User: The target is the MPN domain of UPF0758 protein RBAM_025090 from Bacillus velezensis.

Target sequence: VIRSPEDGAKYVMEDMRFLSQEHFVCLYLNTKNQVIHKRTVFIGSLNSSIVHPREVFKEAFKRSAASFICVHNHPSGDPTPSREDIEVTRRLFECGNLIGIELLDHLVIGDKKFVSLKEKGYL

Starting nanobody, numbered sequentially rather than by an antibody scheme: QLQLVESGGGLVQAGGSLRLSCTASGSTTVQGWFRQGPGKEREFVAYIDVSDGSTYYADSVKGRFTISRDNAKNTLYLQMNSLKSEDTAVYYCAALYYSNGKLEKVWGKGTRVTVSS

This is the structural model for those sequences.
Amino acid sequence: VIRSPEDGAKYVMEDMRFLSQEHFVCLYLNTKNQVIHKRTVFIGSLNSSIVHPREVFKEAFKRSAASFICVHNHPSGDPTPSREDIEVTRRLFECGNLIGIELLDHLVIGDKKFVSLKEKGYL
Amino acid sequence: QLQLVESGGGLVQAGGSLRLSCTASGSTTVQGWFRQGPGKEREFVAYIDVSDGSTYYADSVKGRFTISRDNAKNTLYLQMNSLKSEDTAVYYCAALYYSNGKLEKVWGKGTRVTVSS
């Protein structure tokens, strides 16, 4: 159950903090905030033109998700979000609001650290 | 106060085609179509991102419906081909726009589509 940014980070930290490339992953949630599906959407340098809402929401519909969280790692270990991270987040948030499958947060995973874009006010 | 006005609904035979229009009174970032069938909840149909023209369709309409925009007329379209009785619904235009730095959603009043067998 994901009740907080800390819950989301804990869910993925051990799988993601050592990855040598950026992985962009979506955690799809039911109405009780339980993770019902995890999908790696993209591997490589993140930008808004590569992380396309179509692919994110295609999977959400397939799984009957109520909402989702996106996460990605910074191989450097520094979870400070880039401009591109913020742009991708805004695009997915806008589309989710229209479609009715809300993006709850975007977590940037570093080495035993994370940043919640929602807590930083980007959502 | 962004306003959306839908038009183009009507009665059509199964297998037929219909084009819906939605004219917006101002600038939008993302627009889409939703529908609500008899006794059903409102469901997503399609969206278009105004900035780059990218689109996405619900699986139930993919390959049969096409969303598009005429930027000069500030008008969103939904071309509906190969219509089925299951497509019978009130179709709503929706849009997102920024107002005072906040993202706002607005709905049209809807246009009824009836597909007869």

Reply: All structures and binding effects discussed here come from computation, not measurement.

User: Binder Asn100 has no steady contact with the target. What is the expected binding outcome of Asn100Ser?

Reply: Probably unchanged binding. Serine makes no lasting contact either, which likely explains the indifference. The starting design remains the template, the best design so far and the basis for the next mutation.

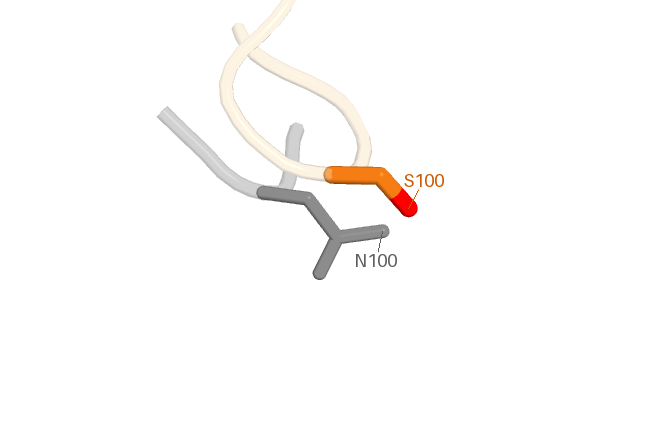
Asn100Ser is shown with the old side chain gray and the new one orange; target residues, otherwise blue, are too distant to appear. Here and below, any dashes link polar atoms that lie close in one sampled model; the text follows the consensus of the predictions, so the two can differ.

User: Binder Ser51 also lacks a steady target contact. Is the Ser51Arg variant predicted to bind more strongly?

Reply: Yes, it appears to. Arginine forms a salt bridge with target Glu94, and positive charge near that acidic residue plausibly helps. Ser51Arg joins the template.

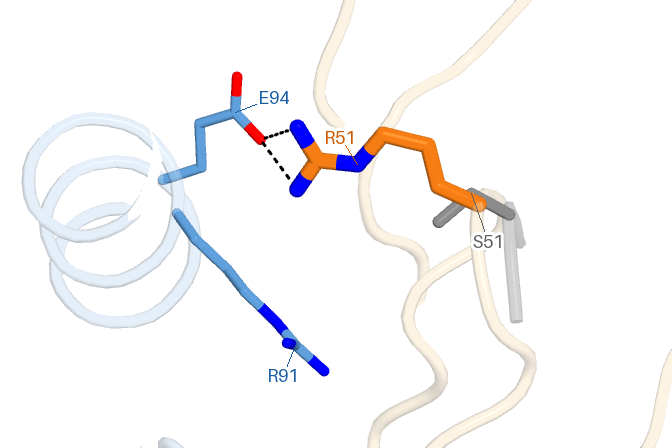
Ser51Arg is shown with target Arg91 and Glu94.

User: Binder Val30 rests against target Glu94 and Leu98. Does Val30Lys push the predicted affinity up or down?

Reply: Down, by a lot. The variant cannot be placed on the target with confidence, so its contacts are unknown. A long, charged side chain probably fits badly where a small hydrophobic one meets the target's leucine. Val30 stays.

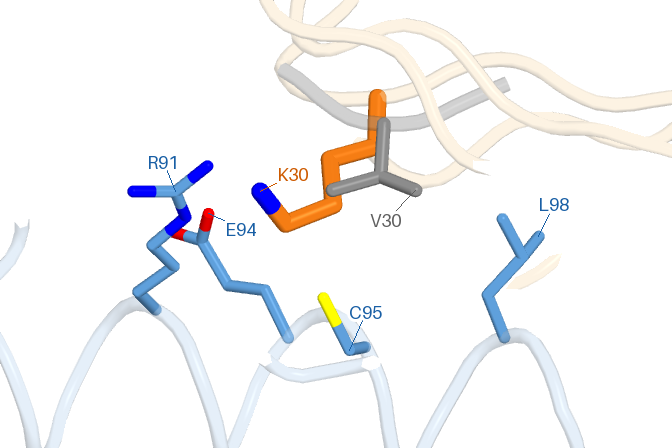
Val30Lys is shown with target Arg91, Glu94, Cys95 and Leu98.

User: Binder Tyr98 hydrogen-bonds to target Glu94. What outcome is expected from Tyr98Asp?

Reply: Probably similar binding. Aspartate only grazes target Arg90, while binder Thr29 and Leu103 lose their respective contacts with target Glu94 and Asn97. The tyrosine's hydrogen bond seems dispensable, but with no gain the template keeps Tyr98.

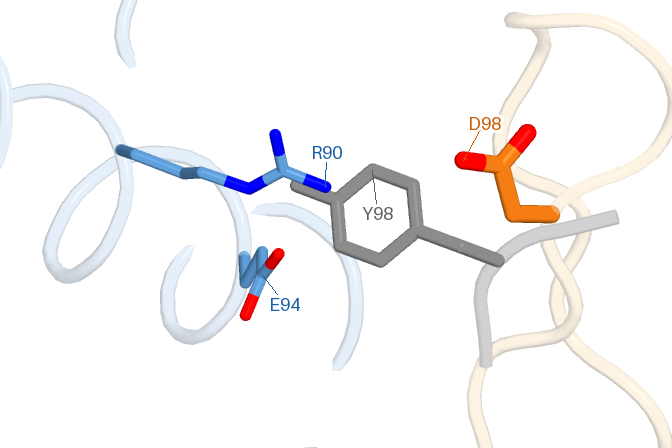
Tyr98Asp is shown with target Arg90 and Glu94.

User: Binder Ser54 hydrogen-bonds to target Arg91. Is Ser54Thr predicted to bind more strongly?

Reply: No, it appears comparable. Threonine also carries a hydroxyl and keeps that bond, which may be why. Binder Lys105 loses its hydrogen bond to the backbone of target Asn97 at no evident cost. The template is unchanged.

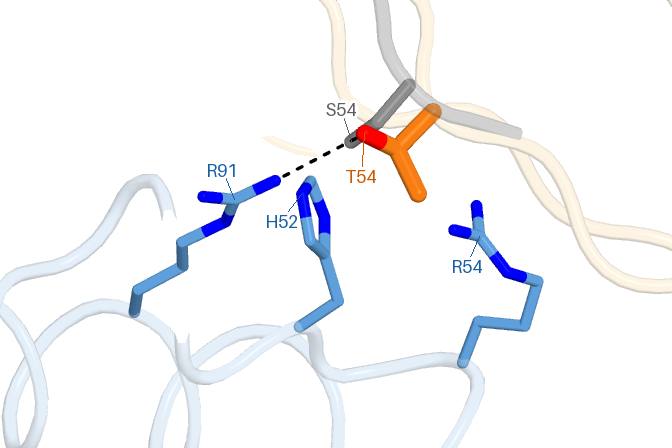
Ser54Thr is shown with target His52, Arg54 and Arg91.

User: Binder Leu96 lies against target Glu94, Asn97 and Leu98. Which way does Leu96Ser move the computed affinity?

Reply: Up. Serine hydrogen-bonds to target Asn97 and the backbone of target Leu98. Elsewhere, binder Phe34 gains contact with target Ile99, and binder Lys105 loses its bond to the backbone of target Asn97. A small hydroxyl-bearing residue probably suits these polar groups better than leucine, whose side chain cannot hydrogen-bond. Leu96Ser is carried forward.

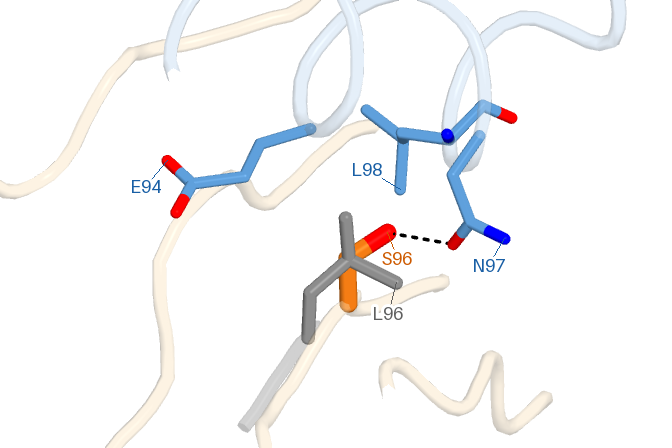
Leu96Ser is shown with target Glu94, Asn97 and Leu98.

User: Binder Glu104 only brushes target Asn97. What is expected of Glu104Gln?

Reply: Probably no change in binding. Glutamine makes the same marginal contact, suggesting that the charge matters little at this edge of the interface. The template keeps Glu104.

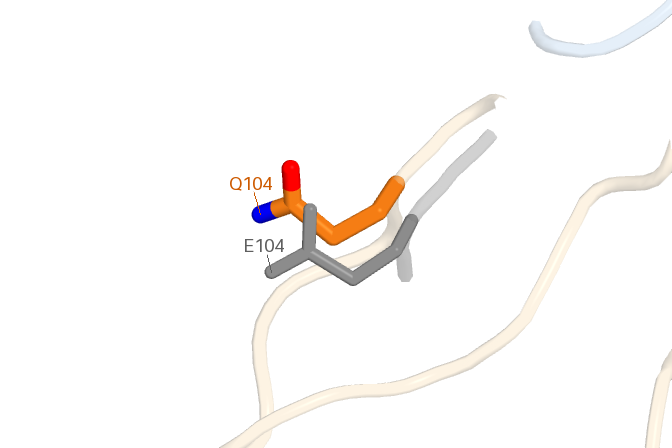
Glu104Gln is shown with no target residue near enough to draw.

User: Binder Lys105 lies along target Asn97 and Leu98 and hydrogen-bonds to the latter's backbone. Is Lys105Ser predicted to bind more tightly?

Reply: No, it appears to bind more weakly. Serine scarcely reaches target Asn97, and binder Phe34 and Tyr47 lose their respective contacts with target Ile99 and Leu98. Lysine's length probably matters, offering a carbon chain for packing and an amine that reaches the backbone. Lys105 stays.

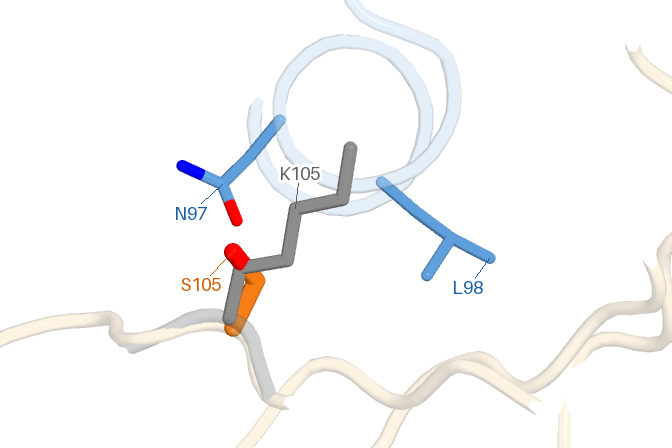
Lys105Ser is shown with target Asn97 and Leu98.

User: Binder Leu103 sits against target Phe93, Glu94 and Asn97. Does Leu103Lys raise or lower the modelled affinity?

Reply: It lowers it sharply. Lysine still touches target Phe93 and Asn97 and adds a salt bridge to target Glu102. Binder Arg51, Ser96 and Tyr98 also gain packing contacts. However, target Glu94 loses its packing with binder positions 103 and 29 and its hydrogen bond to binder Tyr98. The likely cost is replacing a hydrophobic side chain with a charged one beside the target's aromatic ring. Leu103 stays.

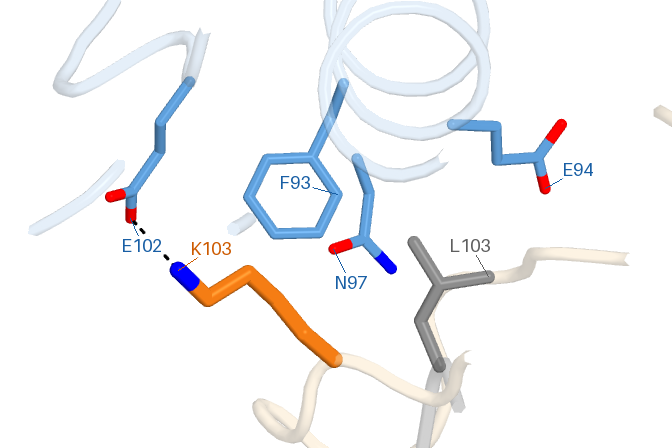
Leu103Lys is shown with target Phe93, Glu94, Asn97 and Glu102.

User: Binder Thr29 touches target Glu94. What is the expected outcome of Thr29Asn?

Reply: Probably unchanged binding. Asparagine keeps that contact and adds a hydrogen bond to the glutamate, while binder Tyr98 loses its own bond to it. One bond may simply replace the other. The template keeps Thr29.

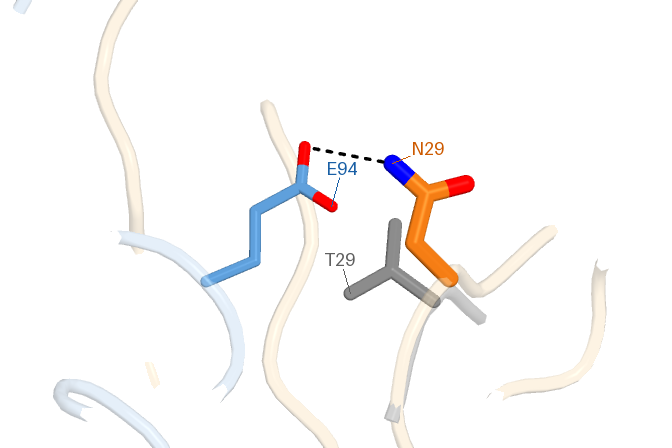
Thr29Asn is shown with target Glu94.

User: Binder Arg51 forms a salt bridge with target Glu94. Is Arg51Lys predicted to bind more strongly?

Reply: No, it appears comparable, even though lysine makes no steady target contact and binder Phe34 loses touch with target Ile99. This suggests that positive charge in the area matters more than the particular salt bridge. Arg51 remains.

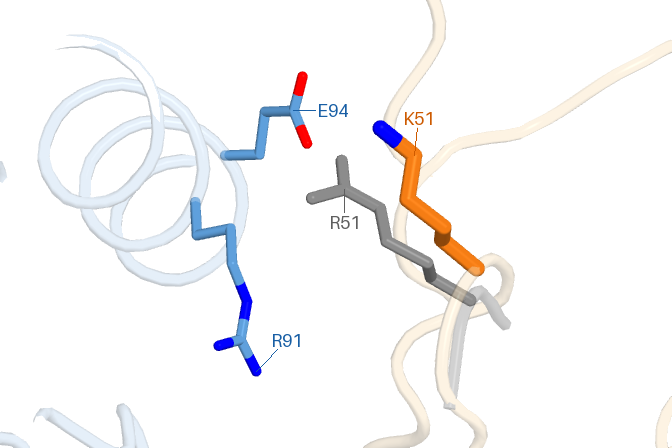
Arg51Lys is shown with target Arg91 and Glu94.

User: Binder Ala94 is just within reach of target Leu98. Does Ala94Leu push the predicted affinity up or down?

Reply: Down. The new leucine does pack against target Leu98, and binder Lys105 gains a hydrogen bond to the backbone of target Asn97. But binder Ser96 loses its bond to the backbone of target Leu98, so the added bulk may disturb a better arrangement next door. Ala94 stays.

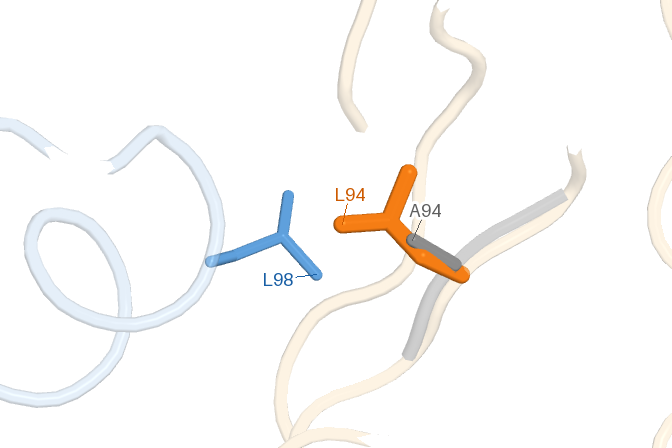
Ala94Leu is shown with target Leu98.

User: Binder Asp49 forms a salt bridge with target Arg91. What is the expected binding outcome of Asp49Ser?

Reply: Probably improved binding. Serine has no steady target contact, and binder Ser54 also loses its hydrogen bond to target Arg91, so the contacts do not explain the gain. Possibly, stripping water from the aspartate costs more than its salt bridge returns. Asp49Ser enters the template.

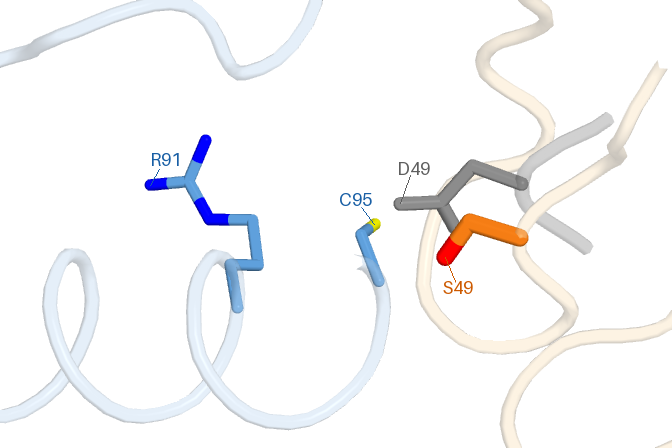
Asp49Ser is shown with target Arg91 and Cys95.

User: Binder Tyr56 lies against target Arg54, Lys58 and Phe61. Is Tyr56Ala predicted to strengthen binding?

Reply: No, it appears to weaken it. Of those target residues, alanine reaches only Arg54. The broad ring probably helps by spanning the phenylalanine and the long carbon chains of the basic residues, which a methyl group cannot do. Tyr56 stays.

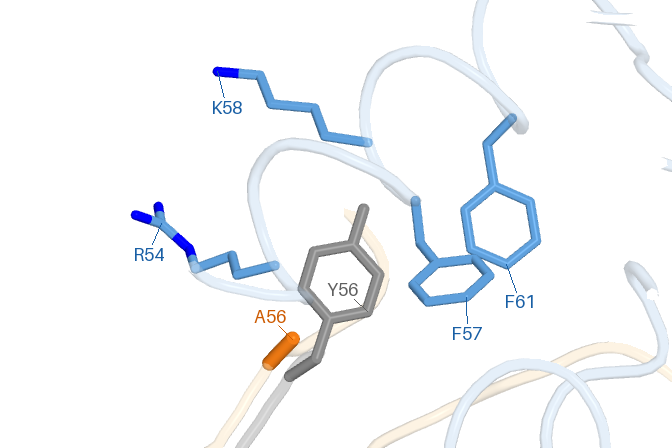
Tyr56Ala is shown with target Arg54, Phe57, Lys58 and Phe61.

User: Binder Tyr47 covers target Cys95, Leu98 and Ile99. Which way does Tyr47His move the computed affinity?

Reply: Far down. Histidine still meets target Leu98 and Ile99 but loses Cys95, while binder Ser54 regains its hydrogen bond to target Arg91. The smaller, more polar ring is probably a poor cover for this hydrophobic patch. The template keeps Tyr47.

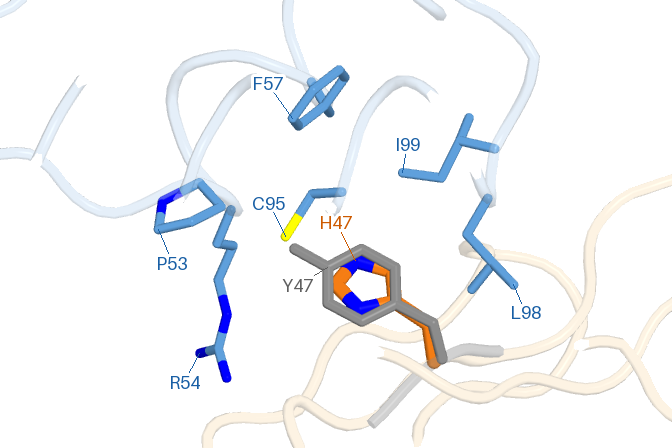
Tyr47His is shown with target Pro53, Arg54, Phe57, Cys95, Leu98 and Ile99.

User: Binder Thr29 still rests on target Glu94. What outcome is expected from Thr29Ser?

Reply: Probably much the same binding. Serine holds that contact, and binder Ser96 gains packing against target Asn97. Threonine's methyl group seems to add little. The template is unchanged.

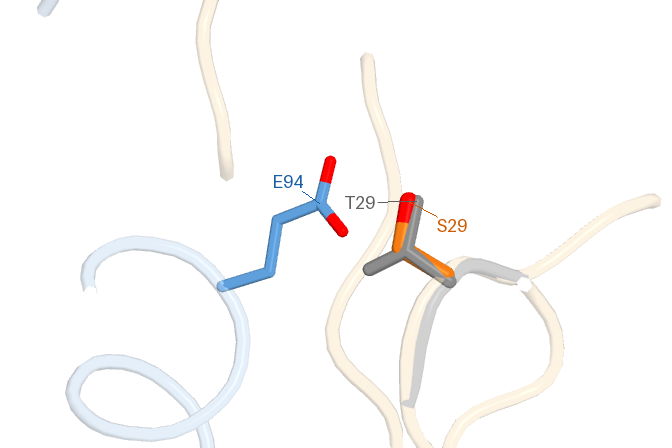
Thr29Ser is shown with target Glu94.

User: Binder Val30 now touches target Glu94, Cys95 and Leu98. Is Val30Trp predicted to bind more strongly?

Reply: No, it appears to bind far more weakly. Tryptophan keeps those contacts and also reaches target Pro53, but binder Arg51 loses its salt bridge to target Glu94. Since Arg51Lys tolerates losing that bridge, crowding by the large ring is the likelier cause. Val30 stays.

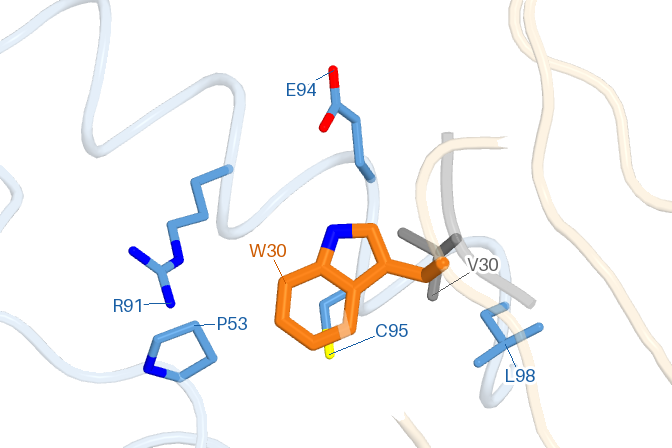
Val30Trp is shown with target Pro53, Arg91, Glu94, Cys95 and Leu98.

User: Binder Ser96 hydrogen-bonds to target Asn97 and the backbone of target Leu98. Does Ser96Glu send the predicted affinity up or down?

Reply: Steeply down. No reliable bound arrangement emerges, so there are no contacts to interpret. Glutamate is longer than serine and negatively charged, and it may be repelled by nearby target Glu94. The template keeps Ser96.

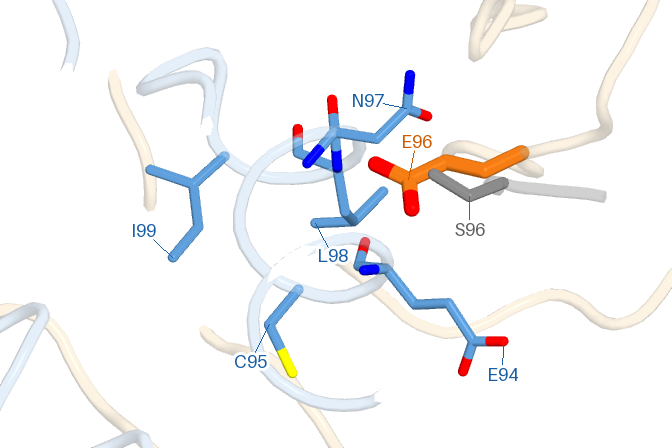
Ser96Glu is laid onto the template's pose, with target Glu94, Cys95, Asn97, Leu98 and Ile99.

User: Which design comes out best overall?

Reply: The one carrying Asp49Ser, Ser51Arg and Leu96Ser. It is predicted to bind far better than the starting nanobody, with moderate confidence in the modelled interface.

Its sequence is: QLQLVESGGGLVQAGGSLRLSCTASGSTTVQGWFRQGPGKEREFVAYISVRDGSTYYADSVKGRFTISRDNAKNTLYLQMNSLKSEDTAVYYCAASYYSNGKLEKVWGKGTRVTVSS

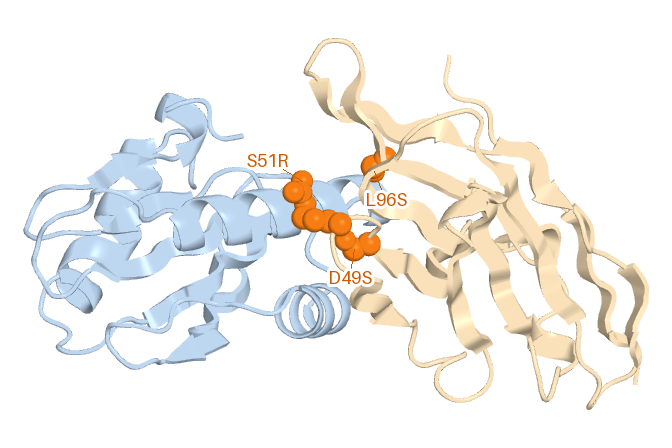
The final complex is shown with the target pale blue, the binder pale orange and the side chains that differ from the start as orange spheres.

User: What does this target want from a binder?

Reply: The predictions favor hydrophobic cover of the target helix bearing Phe93, Cys95, Leu98 and Ile99. On the binder, that means a compact valine at 30, a large aromatic ring at 47 and leucine at 103. Binder Tyr56 extends the interface to target Arg54, Lys58 and Phe61. Binder Phe34 and Phe44 also meet the hydrophobic surface, though no variant tests them.

Around that core, the predictions favor a small hydrogen-bonding residue at binder position 96, lysine's reach at 105, a positive charge at 51, serine over aspartate at 49 and alanine over leucine at 94. Binder positions 29, 54, 98, 100 and 104 tolerate the mutations tried.

They disfavor charge or great bulk at binder position 30, glutamate at 96, lysine at 103, and smaller side chains at 47, 56 and 105. An extra contact or salt bridge is not enough to justify a mutation, since predicted binding here can fall when one is gained and rise when one is lost.